# Mutations in an antibody Fv against 4a-hydroxytetrahydrobiopterin dehydratase

The target was a bacterial 4a-hydroxytetrahydrobiopterin dehydratase: MSTDTWEHSPAGLYKRFEFKDFDEAWAFMTKVAAVANRHNHHPRWENEWNVVYIWLITHESADTITSKDIELANAIDTIDV

The starting Fv had a heavy chain (HC) and a light chain (LC), each numbered sequentially: VH: QVQLQESGPGLVKPSETLSLTCTVSGFSITNGLWHWVRQAPGKGLEWLGVINSNGITKYNTPFTSRLTISVDTSKNQFSLKLSSVTAADTAVYYCARRESFGFAHWGQGTLVTVSS VL: EIVLTQSPDFQSVTPKEKVTITCRASQSVVFFLHWYQQKPDQSPKLLIKHASTLHSGIPSRFSGSGSGTDFTLTINSLEAEDAATYYCQQDYSNPYTFGQGTKLEIK

The predicted pose of the binder on its target:
Amino acid sequence: MSTDTWEHSPAGLYKRFEFKDFDEAWAFMTKVAAVANRHNHHPRWENEWNVVYIWLITHESADTITSKDIELANAIDTIDV
Amino acid sequence: QVQLQESGPGLVKPSETLSLTCTVSGFSITNGLWHWVRQAPGKGLEWLGVINSNGITKYNTPFTSRLTISVDTSKNQFSLKLSSVTAADTAVYYCARRESFGFAHWGQGTLVTVSS
Amino acid sequence: EIVLTQSPDFQSVTPKEKVTITCRASQSVVFFLHWYQQKPDQSPKLLIKHASTLHSGIPSRFSGSGSGTDFTLTINSLEAEDAATYYCQQDYSNPYTFGQGTKLEIK
């Protein structure tokens, strides 16, 4: 339910975000960075122009999806730019 | 283009549930996030919370136990319920949507008075 | 929660004069600071987004500056229709917060 729009895979929770332009993508990434720091849990991610790709996985749990990943995914899903 | 309009009862009795609906027109509610903001008479603006089209919410801390925001994509609407209201919940309630980094779109607001 | 403190709370101003309103954040909001104008019985109107970007349709006499914790809204040549209450707002982190407002009246 809460991570329904995230792909669940061996690489973790994955989601692709597309924006109008780079300014929106960068504003989104800046807010994601702040949220990640508050959760003390950080994504693997990539940005190409107006697109941001985010992977969430818990390395200290042998690279599995944990509640930390789910909580961060939910927090990211309420970021508005 | 994007238009937001609040609707619901303007008078609510103490201890009851305040219930409002925001109707979105000119834009699909499935795109973006949708916010509620209120303003007590003579006071400043207070952000209440946000919902995305999949029902994921974030609420302002004082309201986490009393506030429910929901979305009905088939009606292009999102809603607010605030339980156990008191006179302190008397306010103008706005629905709002961001565009290009700010709240560019606001409903006209609806006054809800909490009174016996 | 990030507290935004505006200054002054109230200002009586003469048309054509320059008006400066400040907003100080209790912690950095980077550039995620916006300004709104609200007239009596109306919804807030977005003026400035991301500290300094003028929203579409807003007169060029309005400008914004700042970053981090200290932000300024400037009205370079005040017009009578600018009498209103002005709010700063941050959306860097949840919960989103507004300043307490600055009321401008025409003298």

All binding outcomes were computed from predicted structures, and nothing was measured.

## HC N52E

HC N52E was predicted to be strongly unfavorable for binding. In CDR-H2, HC N52 had hydrogen-bonded to the backbone of target D77, whereas the variant could not be placed reliably. Glutamate cannot donate that kind of bond, and its charge probably suited the acidic surroundings poorly. The starting design remained the running best.

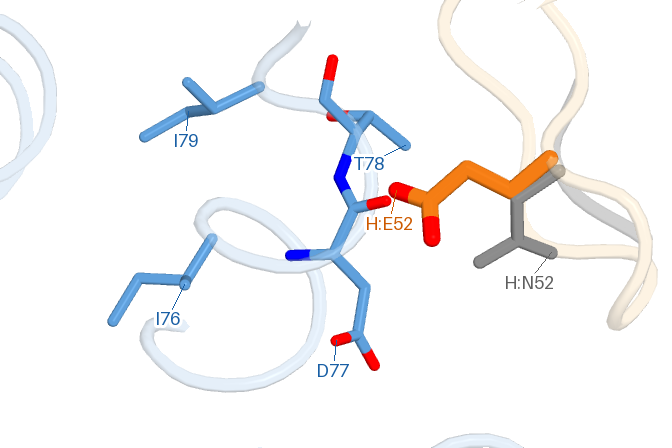
HC N52E overlaid on the earlier pose near target D77 and T78, with the old side chain gray, the new one orange and target residues blue. Here and below, any dashes link polar atoms that lie close in one sampled model; the text counts only contacts that most of the models share.

## HC L33H and LC Y92M

After HC L33H and LC Y92M, predicted affinity was much lower. HC L33 had rested against target T78 and D80, and LC Y92 against target A34. With no dependable model of the new complex, the loss could not be traced to either mutation.

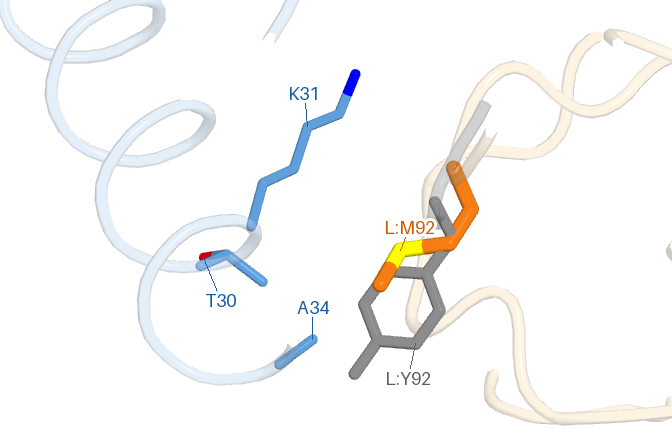
LC Y92M beside target T30, K31 and A34.

## HC V50R, N52K and N54V

Relative to the running best, modelled affinity decreased following HC V50R, N52K and N54V. HC R50 formed a salt bridge with target D80, where valine had only grazed target T78. However, HC K52 lost the bond to the target D77 backbone, and HC V54 gave up a faint contact with target T5.

Elsewhere, contacts appeared with target E24, W26 and T30, but HC H35 lost its hydrogen bond to target D80, and HC L33 and I56 left target T78 and S2, respectively. The new interactions apparently did not repay this disruption.

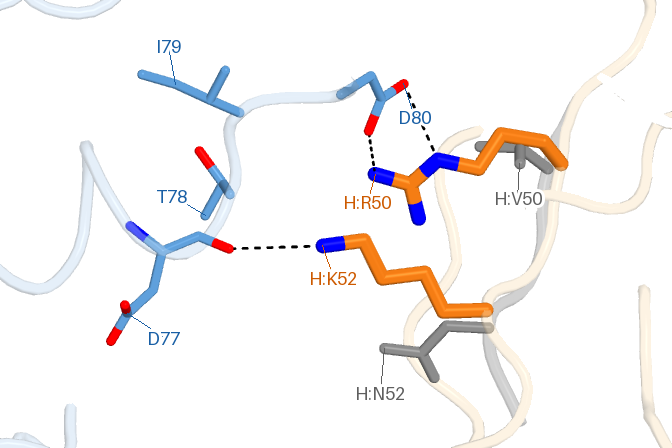
HC N52K and V50R near target D77 through D80, with the old binder overlaid on the new pose.

## HC L33F

Here is what HC L33F did to this binder: it lowered predicted affinity. Phenylalanine at this CDR-H1 position kept leucine's contacts with target T78 and D80 and added target I79. HC R98 gained a hydrogen bond to the target D80 backbone, while HC I56 lost target S2. The bulkier ring may have shifted the fit, so additional contacts were no guarantee of improvement.

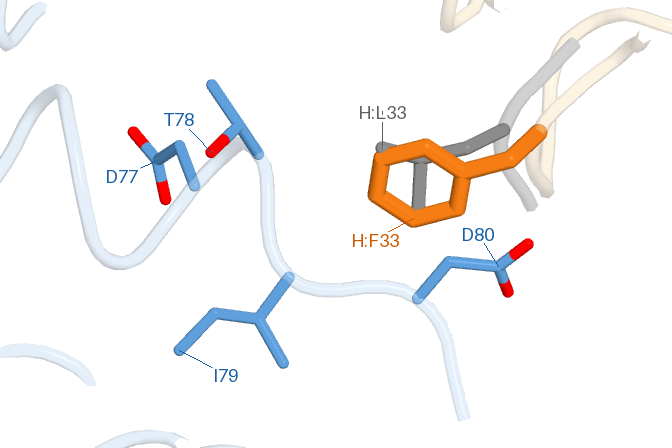
HC L33F beside target T78, I79 and D80.

## HC L33K

HC L33K was flagged for a possible large loss of predicted affinity. Leucine had packed against target T78 and D80, and the lysine variant yielded no trustworthy binding arrangement. Although lysine might seem a natural partner for aspartate, the cost of partly burying its charge may have outweighed any attraction.

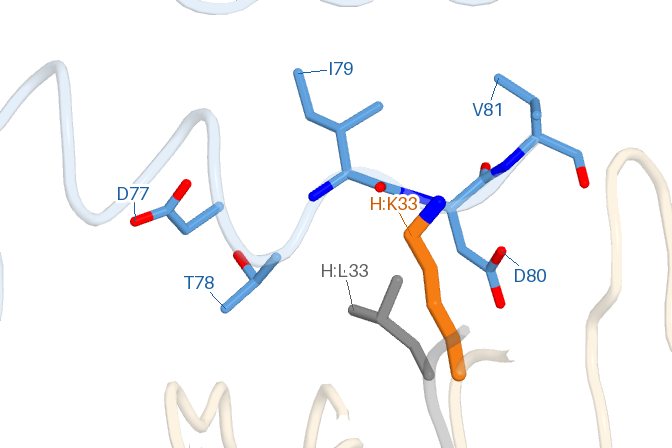
HC L33K superimposed on the earlier pose near target T78 and D80.

## HC L33H and F101Y

Together, HC L33H and F101Y were computed to be highly unfavorable for binding. HC F101, in CDR-H3, had lain against target D23, E24, A27 and V81, and HC L33 against target T78 and D80. Both mutations added polarity at packing sites, a plausible cost, but the variant's placement was too uncertain to show what changed.

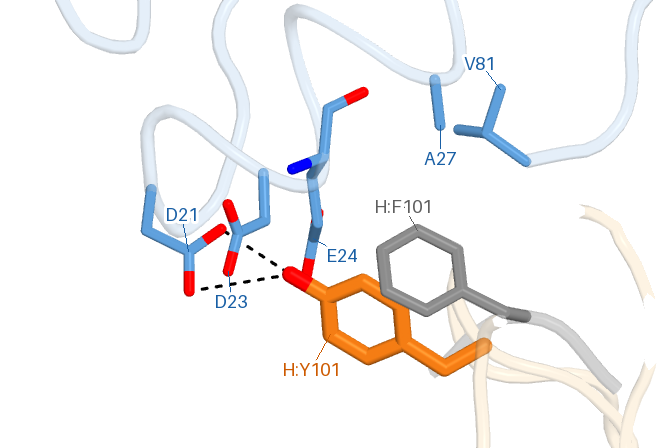
HC F101Y among target D23, E24, A27 and V81.

## HC I56T, HC R98V and LC N94L

After HC I56T, HC R98V and LC N94L, expected affinity was far lower. HC I56 had packed against target S2 and T78, HC R98 had formed a salt bridge with target D80, and LC N94 had brushed target R38 and T78. No reliable complex emerged, and a combined loss did not mean that each mutation was harmful.

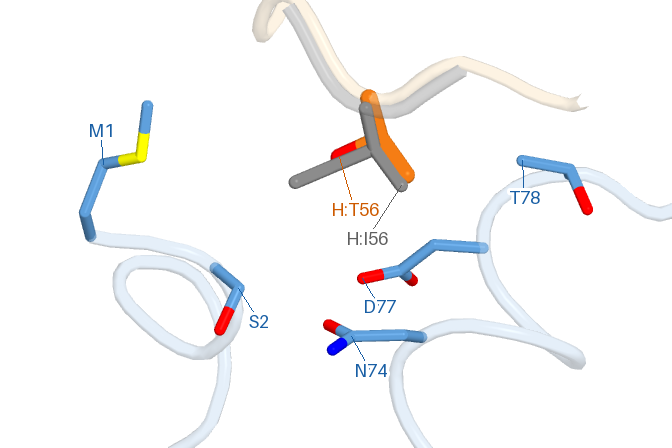
HC I56T overlaid on the earlier pose near target S2, N74 and T78.

## HC R98V and LC Y92L

Against the running best, predicted affinity increased greatly following HC R98V and LC Y92L. HC R98 had paired with target D80 and hydrogen-bonded to the target V81 backbone, but it had also sat near the positive charge of target K31. Valine packed against target D80 and V81 without that repulsion. In CDR-L3, LC L92 kept the contact with target A34 and added target K31, while HC I56 reached target D77.

Charge relief and better packing may both have helped, though neither mutation was tested alone. Both were carried forward in the new running best.

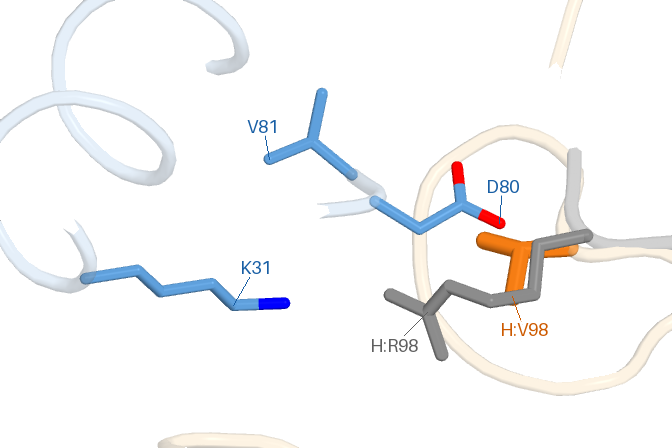
HC R98V beside target K31, D80 and V81.

## HC I56V and LC D91L

The effect of HC I56V with LC D91L was to lower modelled affinity. HC V56 exchanged target S2 for target N74. LC L91 kept its backbone hydrogen bond to target K31 but, being uncharged, lost the salt bridge. Target V81 gained a backbone hydrogen bond with HC F101 and lost contact with HC V98. The missing salt bridge was a plausible cause, although the shorter HC side chain could have contributed.

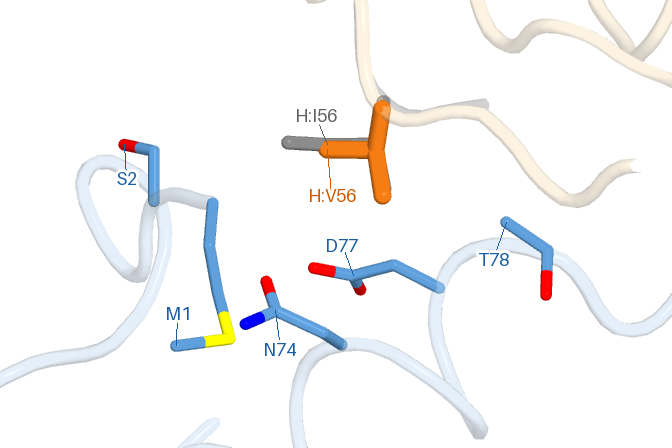
HC I56V near target S2, N74, D77 and T78.

## HC V50T and V98R

The prediction flagged HC V50T with V98R for a possible large affinity loss. HC V50 had packed against target T78, and HC V98 against target D80 and V81, but the variant found no convincing position. Restoring arginine may have revived repulsion from target K31, and polar threonine may also have weakened packing.

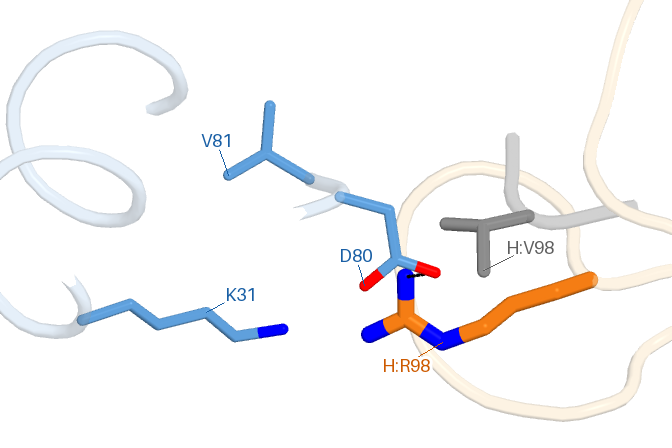
HC V98R near target K31, D80 and V81.

## HC K58R

HC K58R was predicted to be favorable for binding. Lysine at this CDR-H2 position had packed against target T78, and arginine contacted both target A75 and T78. Because the charge was conserved, the gain probably came from the broad guanidinium group covering more of the helix surface. This variant became the running best.

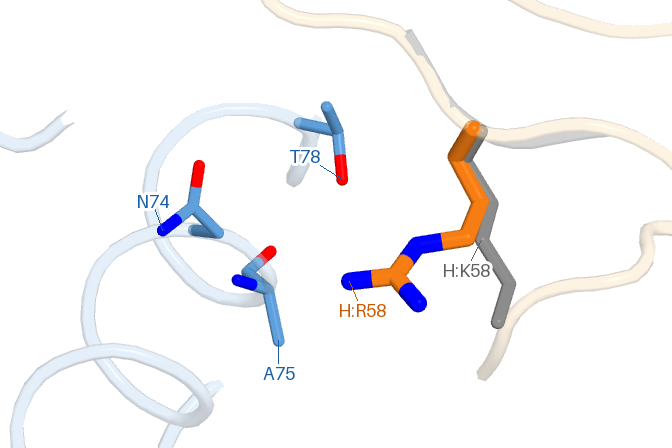
HC K58R beside target N74, A75 and T78.

## HC L33F on the updated running best

After HC L33F in this background, computed affinity was again lower. The ring once more added target I79 to the contacts with target T78 and D80, this time with no loss elsewhere. The contacts did not explain the decline, but its recurrence suggested that leucine's shape fitted better.

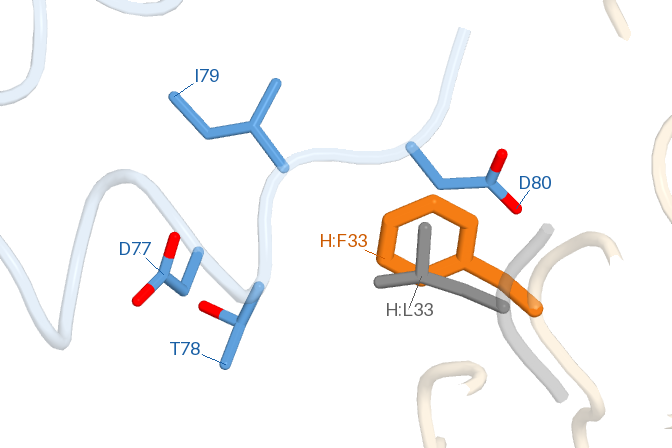
HC L33F alongside target D77 through D80.

## HC I56K

With the running best as reference, predicted affinity decreased following HC I56K. Isoleucine had rested against target S2 and T78. Lysine instead made a hydrogen bond to target N74 and a salt bridge with target D77. Such polar interactions compete with water, and they may have been worth less than the packing they replaced.

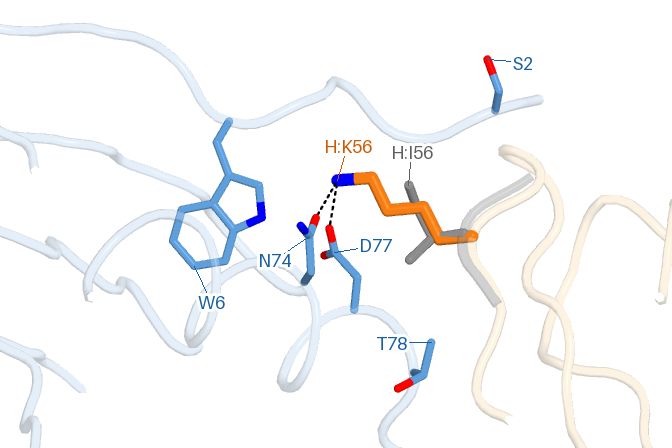
HC I56K among target S2, N74, D77 and T78.

## HC S100Q

What HC S100Q did to this binder was reduce its expected affinity. The CDR-H3 serine had hydrogen-bonded to target K20, whereas glutamine bonded to target D21 and lay against target E24. The shorter side chain perhaps made its bond with less loss of flexibility.

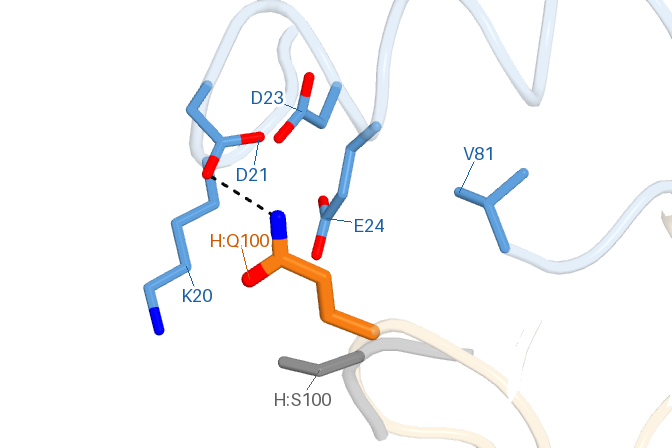
HC S100Q near target K20, D21 and E24.

## LC S93G, N94S and Y96D

LC S93G, N94S and Y96D were flagged for a possible gain in predicted affinity. LC G93, like the serine before it, only grazed target R38. LC S94 also brushed that residue and lost asparagine's hydrogen bond to target T78. LC D96 made no lasting contact, where tyrosine had skimmed target D80.

Meanwhile, HC R58 gained hydrogen bonds to the backbone and side chain of target T78. The benefit therefore seemed indirect, with the altered CDR-L3 perhaps letting that arginine settle. All three mutations entered the running best, their separate effects unknown.

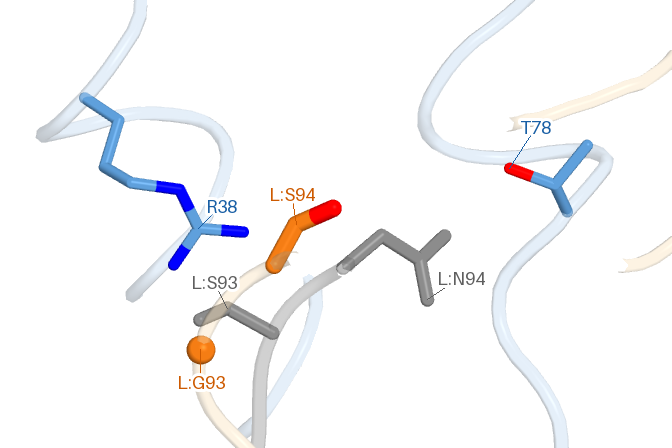
LC N94S and S93G near target R38 and T78.

## HC L33F and I56Y

HC L33F with I56Y was modelled as very unfavorable for binding. HC F33 again added target I79. HC Y56 hydrogen-bonded to target S2 and D4 and lay against target D77, but lost isoleucine's packing against target S2, N74 and T78. HC V98 also parted from target V81. Two larger rings may have crowded this region, and the new hydrogen bonds evidently did not compensate.

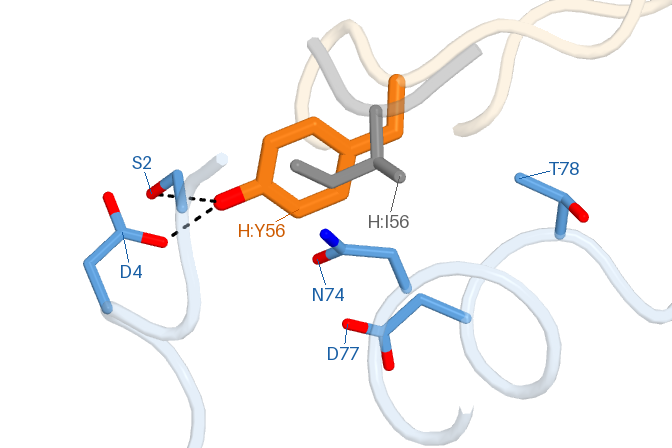
HC I56Y among target S2, D4, N74, D77 and T78.

## HC N52D, HC R58S and LC L92F

After HC N52D, HC R58S and LC L92F, predicted affinity was much lower. HC N52 and R58 had hydrogen-bonded to target D77 and T78, respectively, and LC L92 had packed against target K31 and A34. The new complex could not be modelled with confidence. An acid near target D77, a shortened hydrogen-bond donor and a bulkier ring were all possible costs.

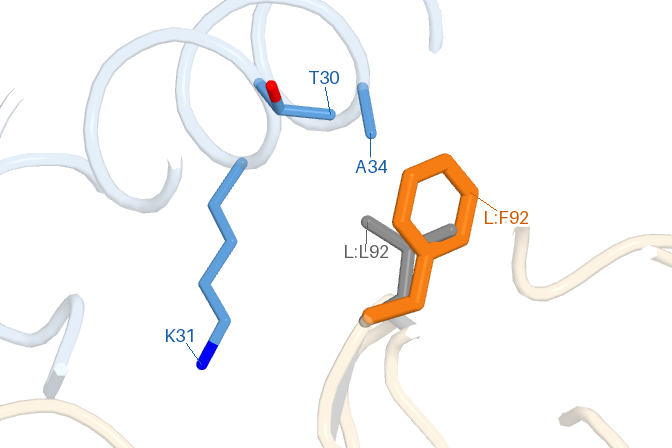
LC L92F superimposed on the earlier pose near target T30, K31 and A34.

## The overall best design

The best design carried HC K58R and R98V with LC Y92L, S93G, N94S and Y96D. Its interface was modelled with confidence, and its predicted binding ranked far above that of the start.

Its sequence was: VH: QVQLQESGPGLVKPSETLSLTCTVSGFSITNGLWHWVRQAPGKGLEWLGVINSNGITRYNTPFTSRLTISVDTSKNQFSLKLSSVTAADTAVYYCARVESFGFAHWGQGTLVTVSS VL: EIVLTQSPDFQSVTPKEKVTITCRASQSVVFFLHWYQQKPDQSPKLLIKHASTLHSGIPSRFSGSGSGTDFTLTINSLEAEDAATYYCQQDLGSPDTFGQGTKLEIK

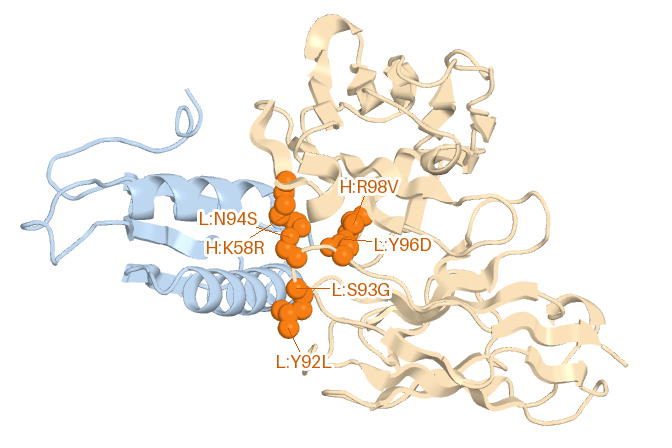
The whole final complex, with the target pale blue, the binder pale orange and side chains that differ from the start as orange spheres.

## What this target wanted from a binder

The predictions favored a close fit around the target's C-terminal stretch, D77 to V81. Aliphatic side chains at HC L33, I56 and V98 supplied packing, while HC N52, R58 and H35 hydrogen-bonded to target D77, T78 and D80, respectively. Smaller residues at LC 93, 94 and 96 were favored as a group.

Along the target helix spanning D23 to A34, the preferred design used aromatic rings at HC F101 and LC F32, leucine at LC 92, and acidic LC D91 opposite target K31. A short polar residue at HC 100 suited target K20.

The predictions argued against aromatic or charged residues at HC 33, acids at HC 52, lysine at HC 56 and glutamine at HC 100. On the evidence of combined mutations only, they also disfavored a positive charge at HC 98, near target K31. An extra salt bridge or hydrogen bond generally did not improve predicted binding when existing packing was lost with it.